Target, a bacterial tRNA-specific adenosine deaminase: MTDSFFDLALQEAKYAYDRDEVPVGAVIVCNEQVLVKTHNRKQAQKDGLAHAEILAIQEAQNSLNDWRLTECDLYVTLEPCVMCMGAIFHARFRRLIYGTPDYKWGGESLFNMLSEPKLNHHLEFTCLESSESAQLLTSFFQQKRQKKKKENSC

Starting minibinder, 88 residues: MTEEELKKIIEYIVELFKKRGEGYEKVKEYKKIILKLIKNGQLKEALRYAVKNFGIELSEEAKDEVVDFLYEKNEELAGIFIRMMYGR

Modelled complex:
Amino acid sequence: MTDSFFDLALQEAKYAYDRDEVPVGAVIVCNEQVLVKTHNRKQAQKDGLAHAEILAIQEAQNSLNDWRLTECDLYVTLEPCVMCMGAIFHARFRRLIYGTPDYKWGGESLFNMLSEPKLNHHLEFTCLESSESAQLLTSFFQQKRQKKKKENSC
Amino acid sequence: MTEEELKKIIEYIVELFKKRGEGYEKVKEYKKIILKLIKNGQLKEALRYAVKNFGIELSEEAKDEVVDFLYEKNEELAGIFIRMMYGR
Repeated sequence: MTDSFFDLALQEAKYAYDRDEVPVGAVIVCNEQVLVKTHNRKQAQKDGLAHAEILAIQEAQNSLNDWRLTECDLYVTLEPCVMCMGAIFHARFRRLIYGTPDYKWGGESLFNMLSEPKLNHHLEFTCLESSESAQLLTSFFQQKRQKKKKENSC
Repeated sequence: MTEEELKKIIEYIVELFKKRGEGYEKVKEYKKIILKLIKNGQLKEALRYAVKNFGIELSEEAKDEVVDFLYEKNEELAGIFIRMMYGR
């Protein structure tokens, strides 16, 4: 069920939040079964590529011993960035479900990558417009902004 | 929040973006589109368009001023602005 699987991605995003990571979670579902759950680990791994989506794809491909994820759906709490959109296309997912647009780095918001038939040959996609995903991100960045204000004011 | 207040916020943001060295013609063109979106009641789209097309290099002081103003007037727009300024 789409909402139930997405809730697992939200829970992963909350785990990232608690670890001072940008709260993005991802879940890969294959044949109606959860295969992988990940969250953003950019700070923990000191790796700018360690987005929830990239980690999920790598783990799923290793688990299936196959680079093709053609029977899999990707649930992610935030619109994939340009980098992750490319990885998603190469992984050949059946569907992409994302929670909220990313107007700063999102591949669809910036460049229409999901809407462009020269790039997106077969991937079905849906944006859920999840207020919870959006609120979690807002709370994280507001907290970061307020910490910065305290450090800069005497 | 009134349409006039949102226009003032967006015009303030546009003025800040002019300091990036973009030509006057680009500012004029984008402002026209932004005002059309506001007139149509598409306030979230107007904010997104302003930030996306004028760039996101606001000074920290300007970011704080916009965030504080938006929280007082419209929390949803404040949330959108924060996510555009501080995203992953």

The site took in a target helix bearing F141, Q142, R145 and K149, a loop bearing Y103 and K104, and a pocket lined by V22, V24, H51 and E53. At the start, binder helices 4 and 5 lay against that helix, helices 3 and 5 met the loop, and the binder's last residue, R88, reached into the pocket. All structures and binding changes here were computed by a model, not measured. Each step made one or more swaps in the parent, the best design up to that point.

In step 1, V67I left predicted binding essentially unchanged. On binder helix 4, valine and the slightly larger isoleucine both rested against target R145. The extra carbon found no new partner, binder I82 lost touch with target Q142, and the starting design remained the parent.

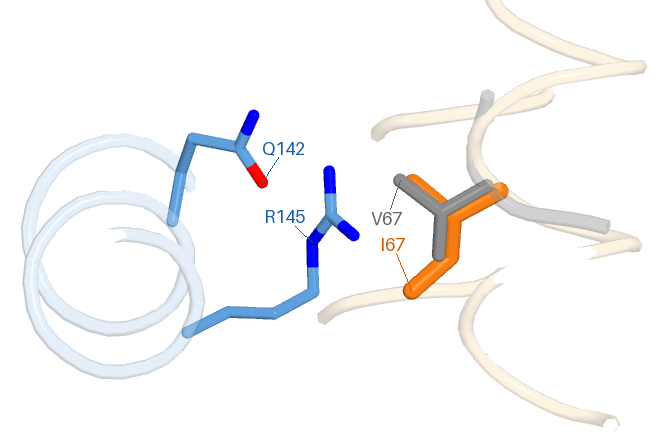
V67I near target Q142 and R145, with the old side chain in gray, the new one in orange and target residues in blue. These views use one predicted model apiece and draw its polar contacts as dashes; the text goes by what most predictions agree on, which may be fewer bonds.

Step 2, G87K, gave a poorer predicted binder and was dropped. The glycine, in the binder's C-terminal loop, had only grazed target K104 and F141. The lysine variant could not be placed reliably, but a long, positive side chain may have been hard to fit beside target K104.

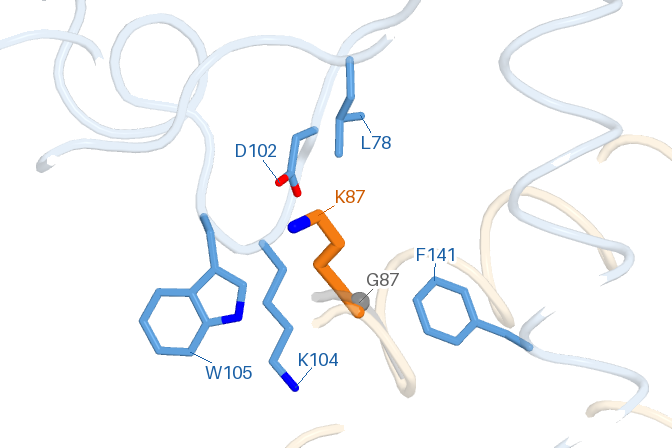
G87K among target L78, D102, K104, W105 and F141.

Y71T, in step 3, made no real difference to predicted affinity and was not kept. The tyrosine on binder helix 4 had leaned on target Q142, whereas the shorter threonine made no lasting contact. The ring apparently contributed little.

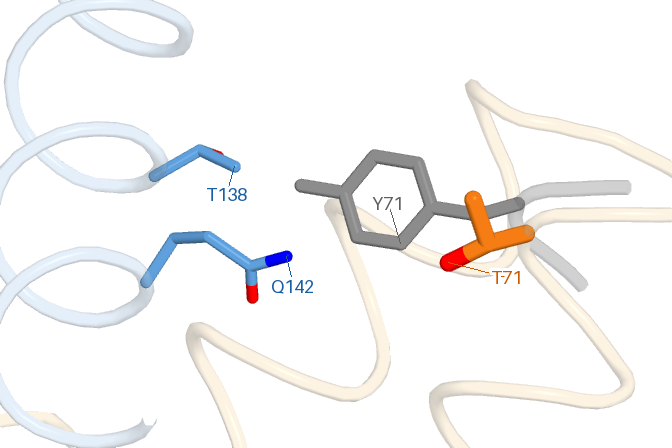
Y71T beside target T138 and Q142.

Step 4, E60R+D68E+Y71R, was predicted to impair binding and was discarded. On binder helix 4, E60 had brushed target K148, D68 had formed salt bridges with target R145 and K149, and Y71 had met target Q142. Adding arginines opposite this basic stretch may have caused repulsion, but the variant's position was uncertain and no single swap could be blamed.

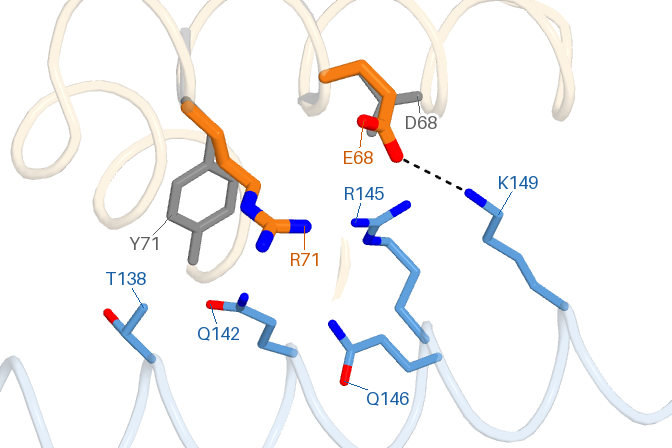
Y71R and D68E facing target Q142, R145, Q146 and K149.

With R48W in step 5, predicted binding held level, and the parent stayed. Arginine and tryptophan on binder helix 3 both lay against target Y103. Either can offer a flat face to an aromatic ring, which may explain the even trade.

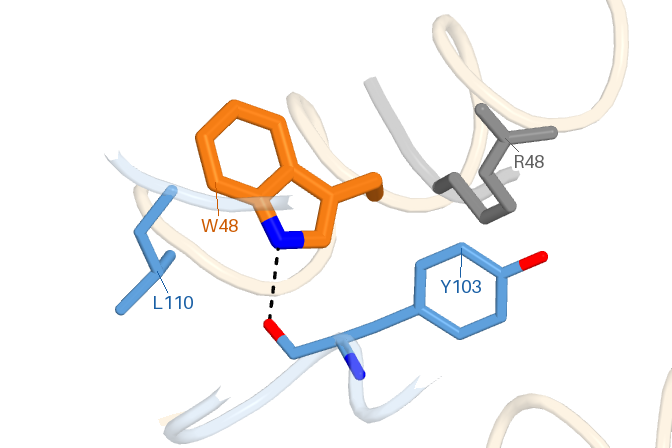
R48W next to target Y103 and L110.

In step 6, D68L lowered predicted affinity and was rejected. Leucine cannot form the salt bridges that the binder's aspartate had made with target R145 and K149, and no dependable bound structure emerged. As a lone swap, it suggested that this charge pairing helped hold helix 4 in place.

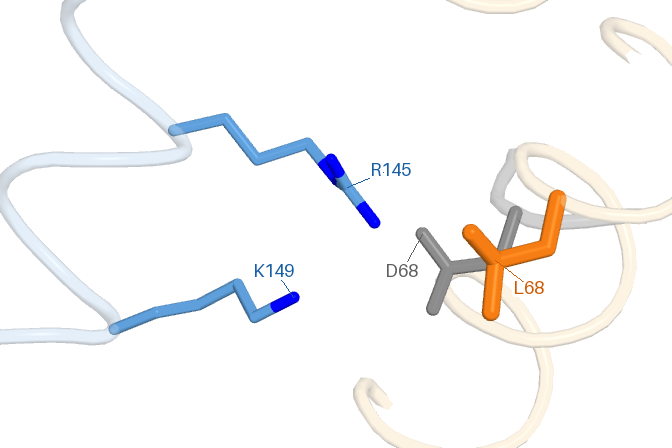
D68L opposite target R145 and K149.

Step 7, I82L, was neutral for predicted binding and was not adopted. On binder helix 5, leucine covered target F141 and Q142 as isoleucine had, so either hydrophobic shape seemed acceptable. Nearby, target R145 gained packing from binder D64 and lost it from binder Y86.

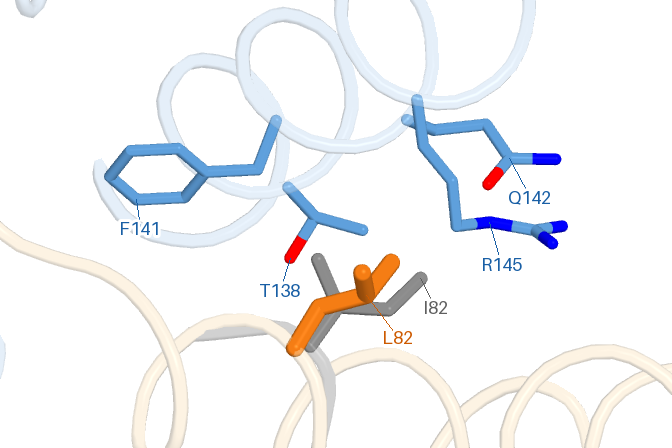
I82L with target T138, F141, Q142 and R145.

Y71D, in step 8, left predicted affinity about where it was, and the parent stood. The binder exchanged tyrosine's contact with target Q142 for a salt bridge to target R145. That arginine had already been paired with binder D64 and D68, so another acid perhaps had little to add.

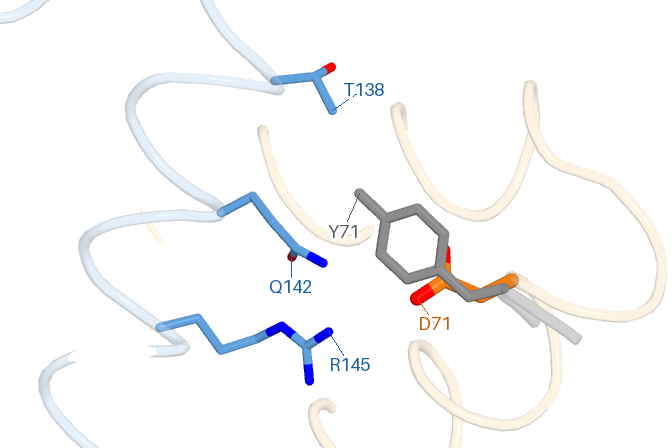
Y71D near target T138, Q142 and R145.

Step 9, I80K, produced a far better predicted binder, which became the parent. Isoleucine on binder helix 5 had scarcely reached target Y103, while the longer lysine settled against it. Binder M1 also met that tyrosine, and binder K44 gained a salt bridge to target E108 and a hydrogen bond to its backbone. In exchange, binder R48 left target Y103, and binder R83 left target L137 and T138. The gain may have owed as much to this wider rearrangement as to the lysine's own contact.

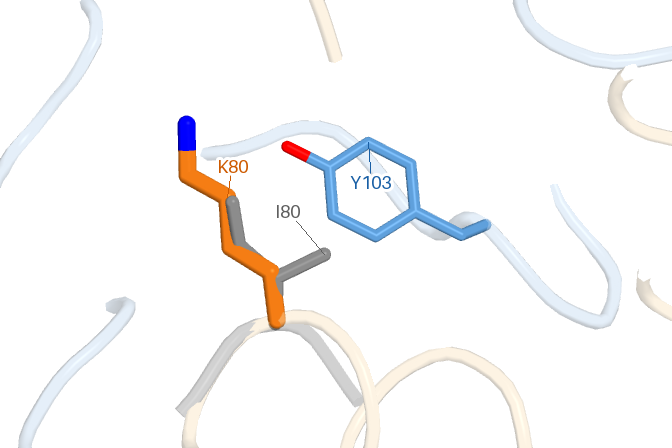
I80K beside target Y103.

In step 10, Y71L matched the new parent in predicted binding and was set aside. Leucine only skimmed target Q142 and R145, where tyrosine had sat against Q142. Binder R83 shifted its hydrogen bonding from target T100 and P101 to T138, with no evident net cost.

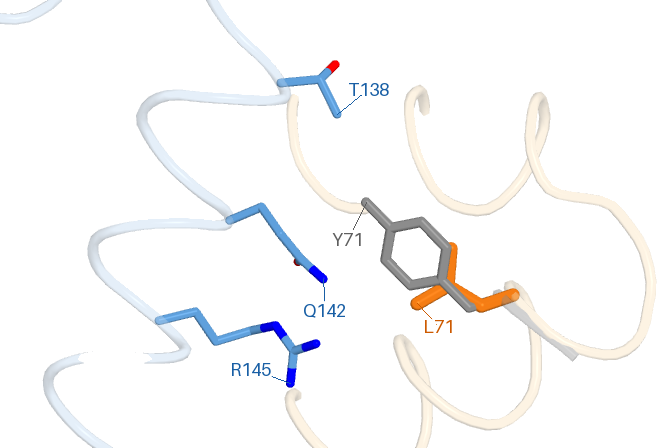
Y71L facing target T138, Q142 and R145.

Y71Q, in step 11, had no appreciable effect on predicted affinity, so tyrosine stayed. Glutamine replaced the ring's packing against target Q142 with a hydrogen bond. Such bonds compete with water and often bring little net benefit.

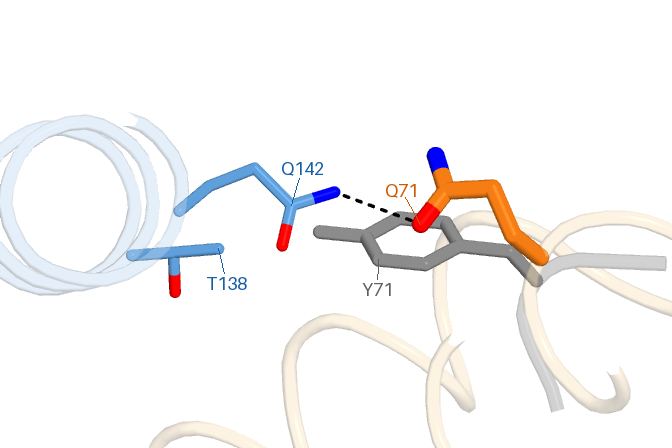
Y71Q with target T138 and Q142.

Step 12, D64L, reduced predicted binding and was not carried forward. The aspartate on binder helix 4 had formed a salt bridge with target R145. Leucine still touched that arginine but could not pair with its charge, suggesting that contact alone was not enough here.

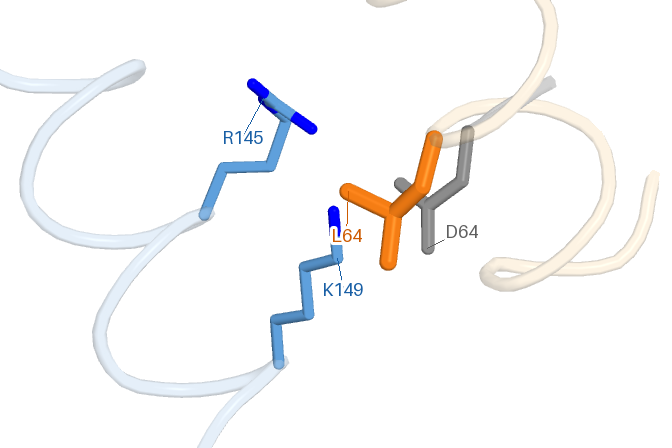
D64L near target R145 and K149.

K44E+G79S+R88A, in step 13, made a far poorer predicted binder and was discarded. Binder K44 had paired with target E108 and contacted target S109 and N112, while binder G79 had lightly touched target T138. Binder R88 had occupied the pocket, hydrogen bonding to target H51 and forming a salt bridge with target E53. No trustworthy complex was obtained for the variant. Placing an acid opposite E108 and emptying the pocket were both plausible causes, but the three swaps were not tested separately.

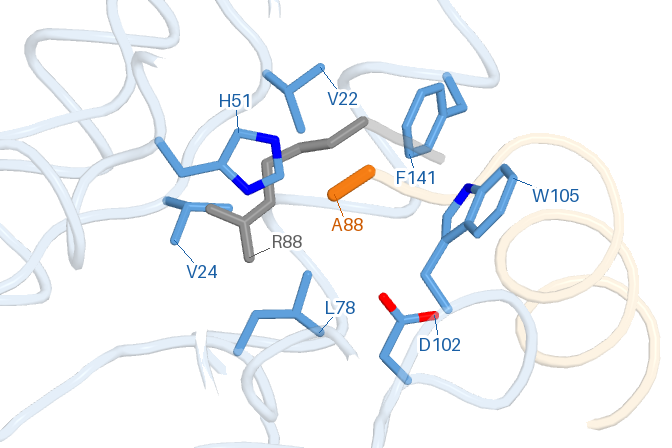
R88A among target V22, V24, H51, L78 and W105.

With R83S in step 14, predicted affinity was lower, and the arginine was retained. From binder helix 5, it had hydrogen bonded to target T100 and the backbone of P101 while lying along target Y103 and A134. Serine, probably too short to span these residues, made only a glancing contact with target T138. Binder helix 3 also lost packing against target L110, F111 and N112.

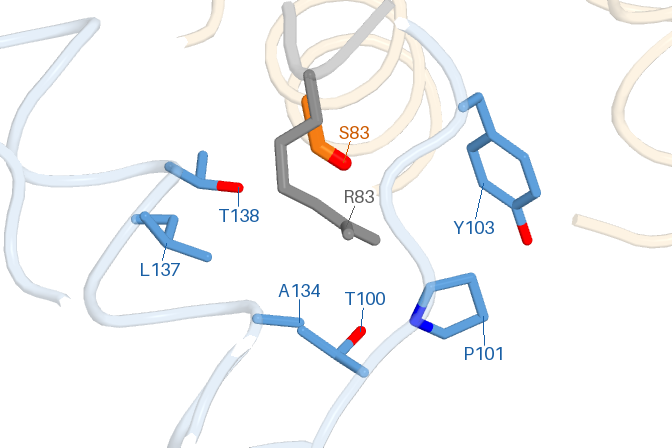
R83S with target T100, P101, Y103, A134 and T138.

In step 15, M84L left predicted binding much the same and was passed over. Both hydrophobic side chains rested on target Y103 from binder helix 5. Packing gained by binder V51 and R83 may have offset that lost by binder K44 and L47.

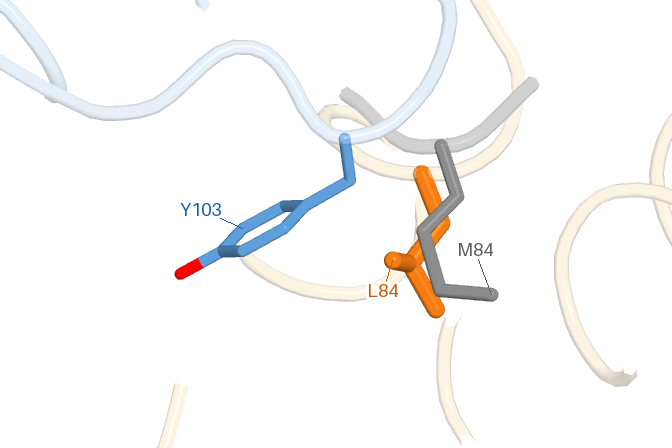
M84L next to target Y103.

Step 16, V14A+V67I+G87S, improved predicted binding, and all three swaps were kept. Binder position 14, on helix 1, had no stable target contact before or after, and position 67 stayed against target R145. Serine at 87 hydrogen bonded to target D102 and pressed against target K104, where glycine had made only faint contacts. Binder R48 also gained hydrogen bonds to target N112 and the S109 backbone. The contacts pointed toward G87S, and V67I alone had been neutral in the earlier parent, but no variant isolated the serine.

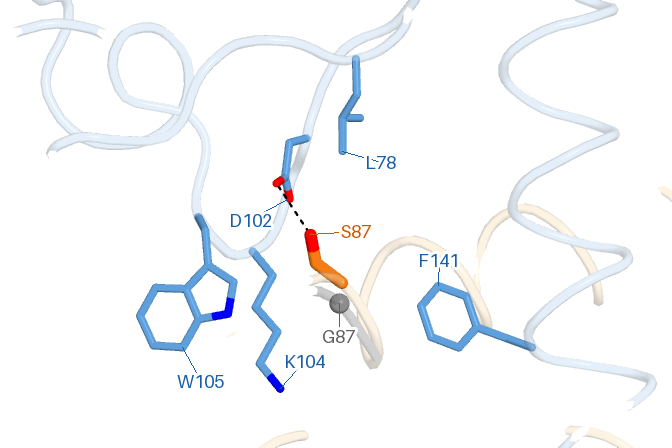
G87S among target L78, D102, K104, W105 and F141.

The best design carried V14A+V67I+I80K+G87S and was a far better predicted binder than the start: MTEEELKKIIEYIAELFKKRGEGYEKVKEYKKIILKLIKNGQLKEALRYAVKNFGIELSEEAKDEVIDFLYEKNEELAGKFIRMMYSR

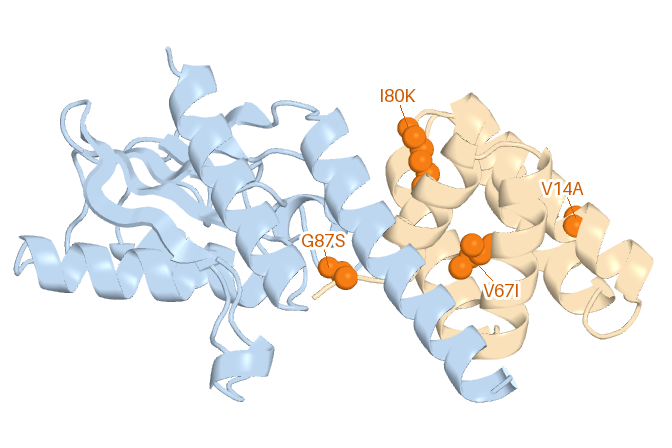
The final complex, with the target in pale blue, the binder in pale orange and the side chains changed from the start as orange spheres.

For this target, the predictions favored acidic binder residues at 64 and 68, facing target R145 and K149, and a long hydrogen-bonding side chain such as arginine at 83. They strongly favored lysine over isoleucine at 80, near target Y103, although that direct contact was not evident in the final complex. The best design also paired binder K44 with target E108 and binder R88 with target E53, and had a small polar residue at 87, though support for these came from contacts and combined swaps. Binder position 71 tolerated varied side chains, 48 accepted tryptophan in the starting design, and 67, 82 and 84 accepted similar hydrophobic residues. The predictions argued against leucine in place of the acids at 64 and 68, serine at 83 and lysine at 87. Less certainly, they disfavored adding positive charge to helix 4, reversing the charge at 44 or removing the arginine from the pocket.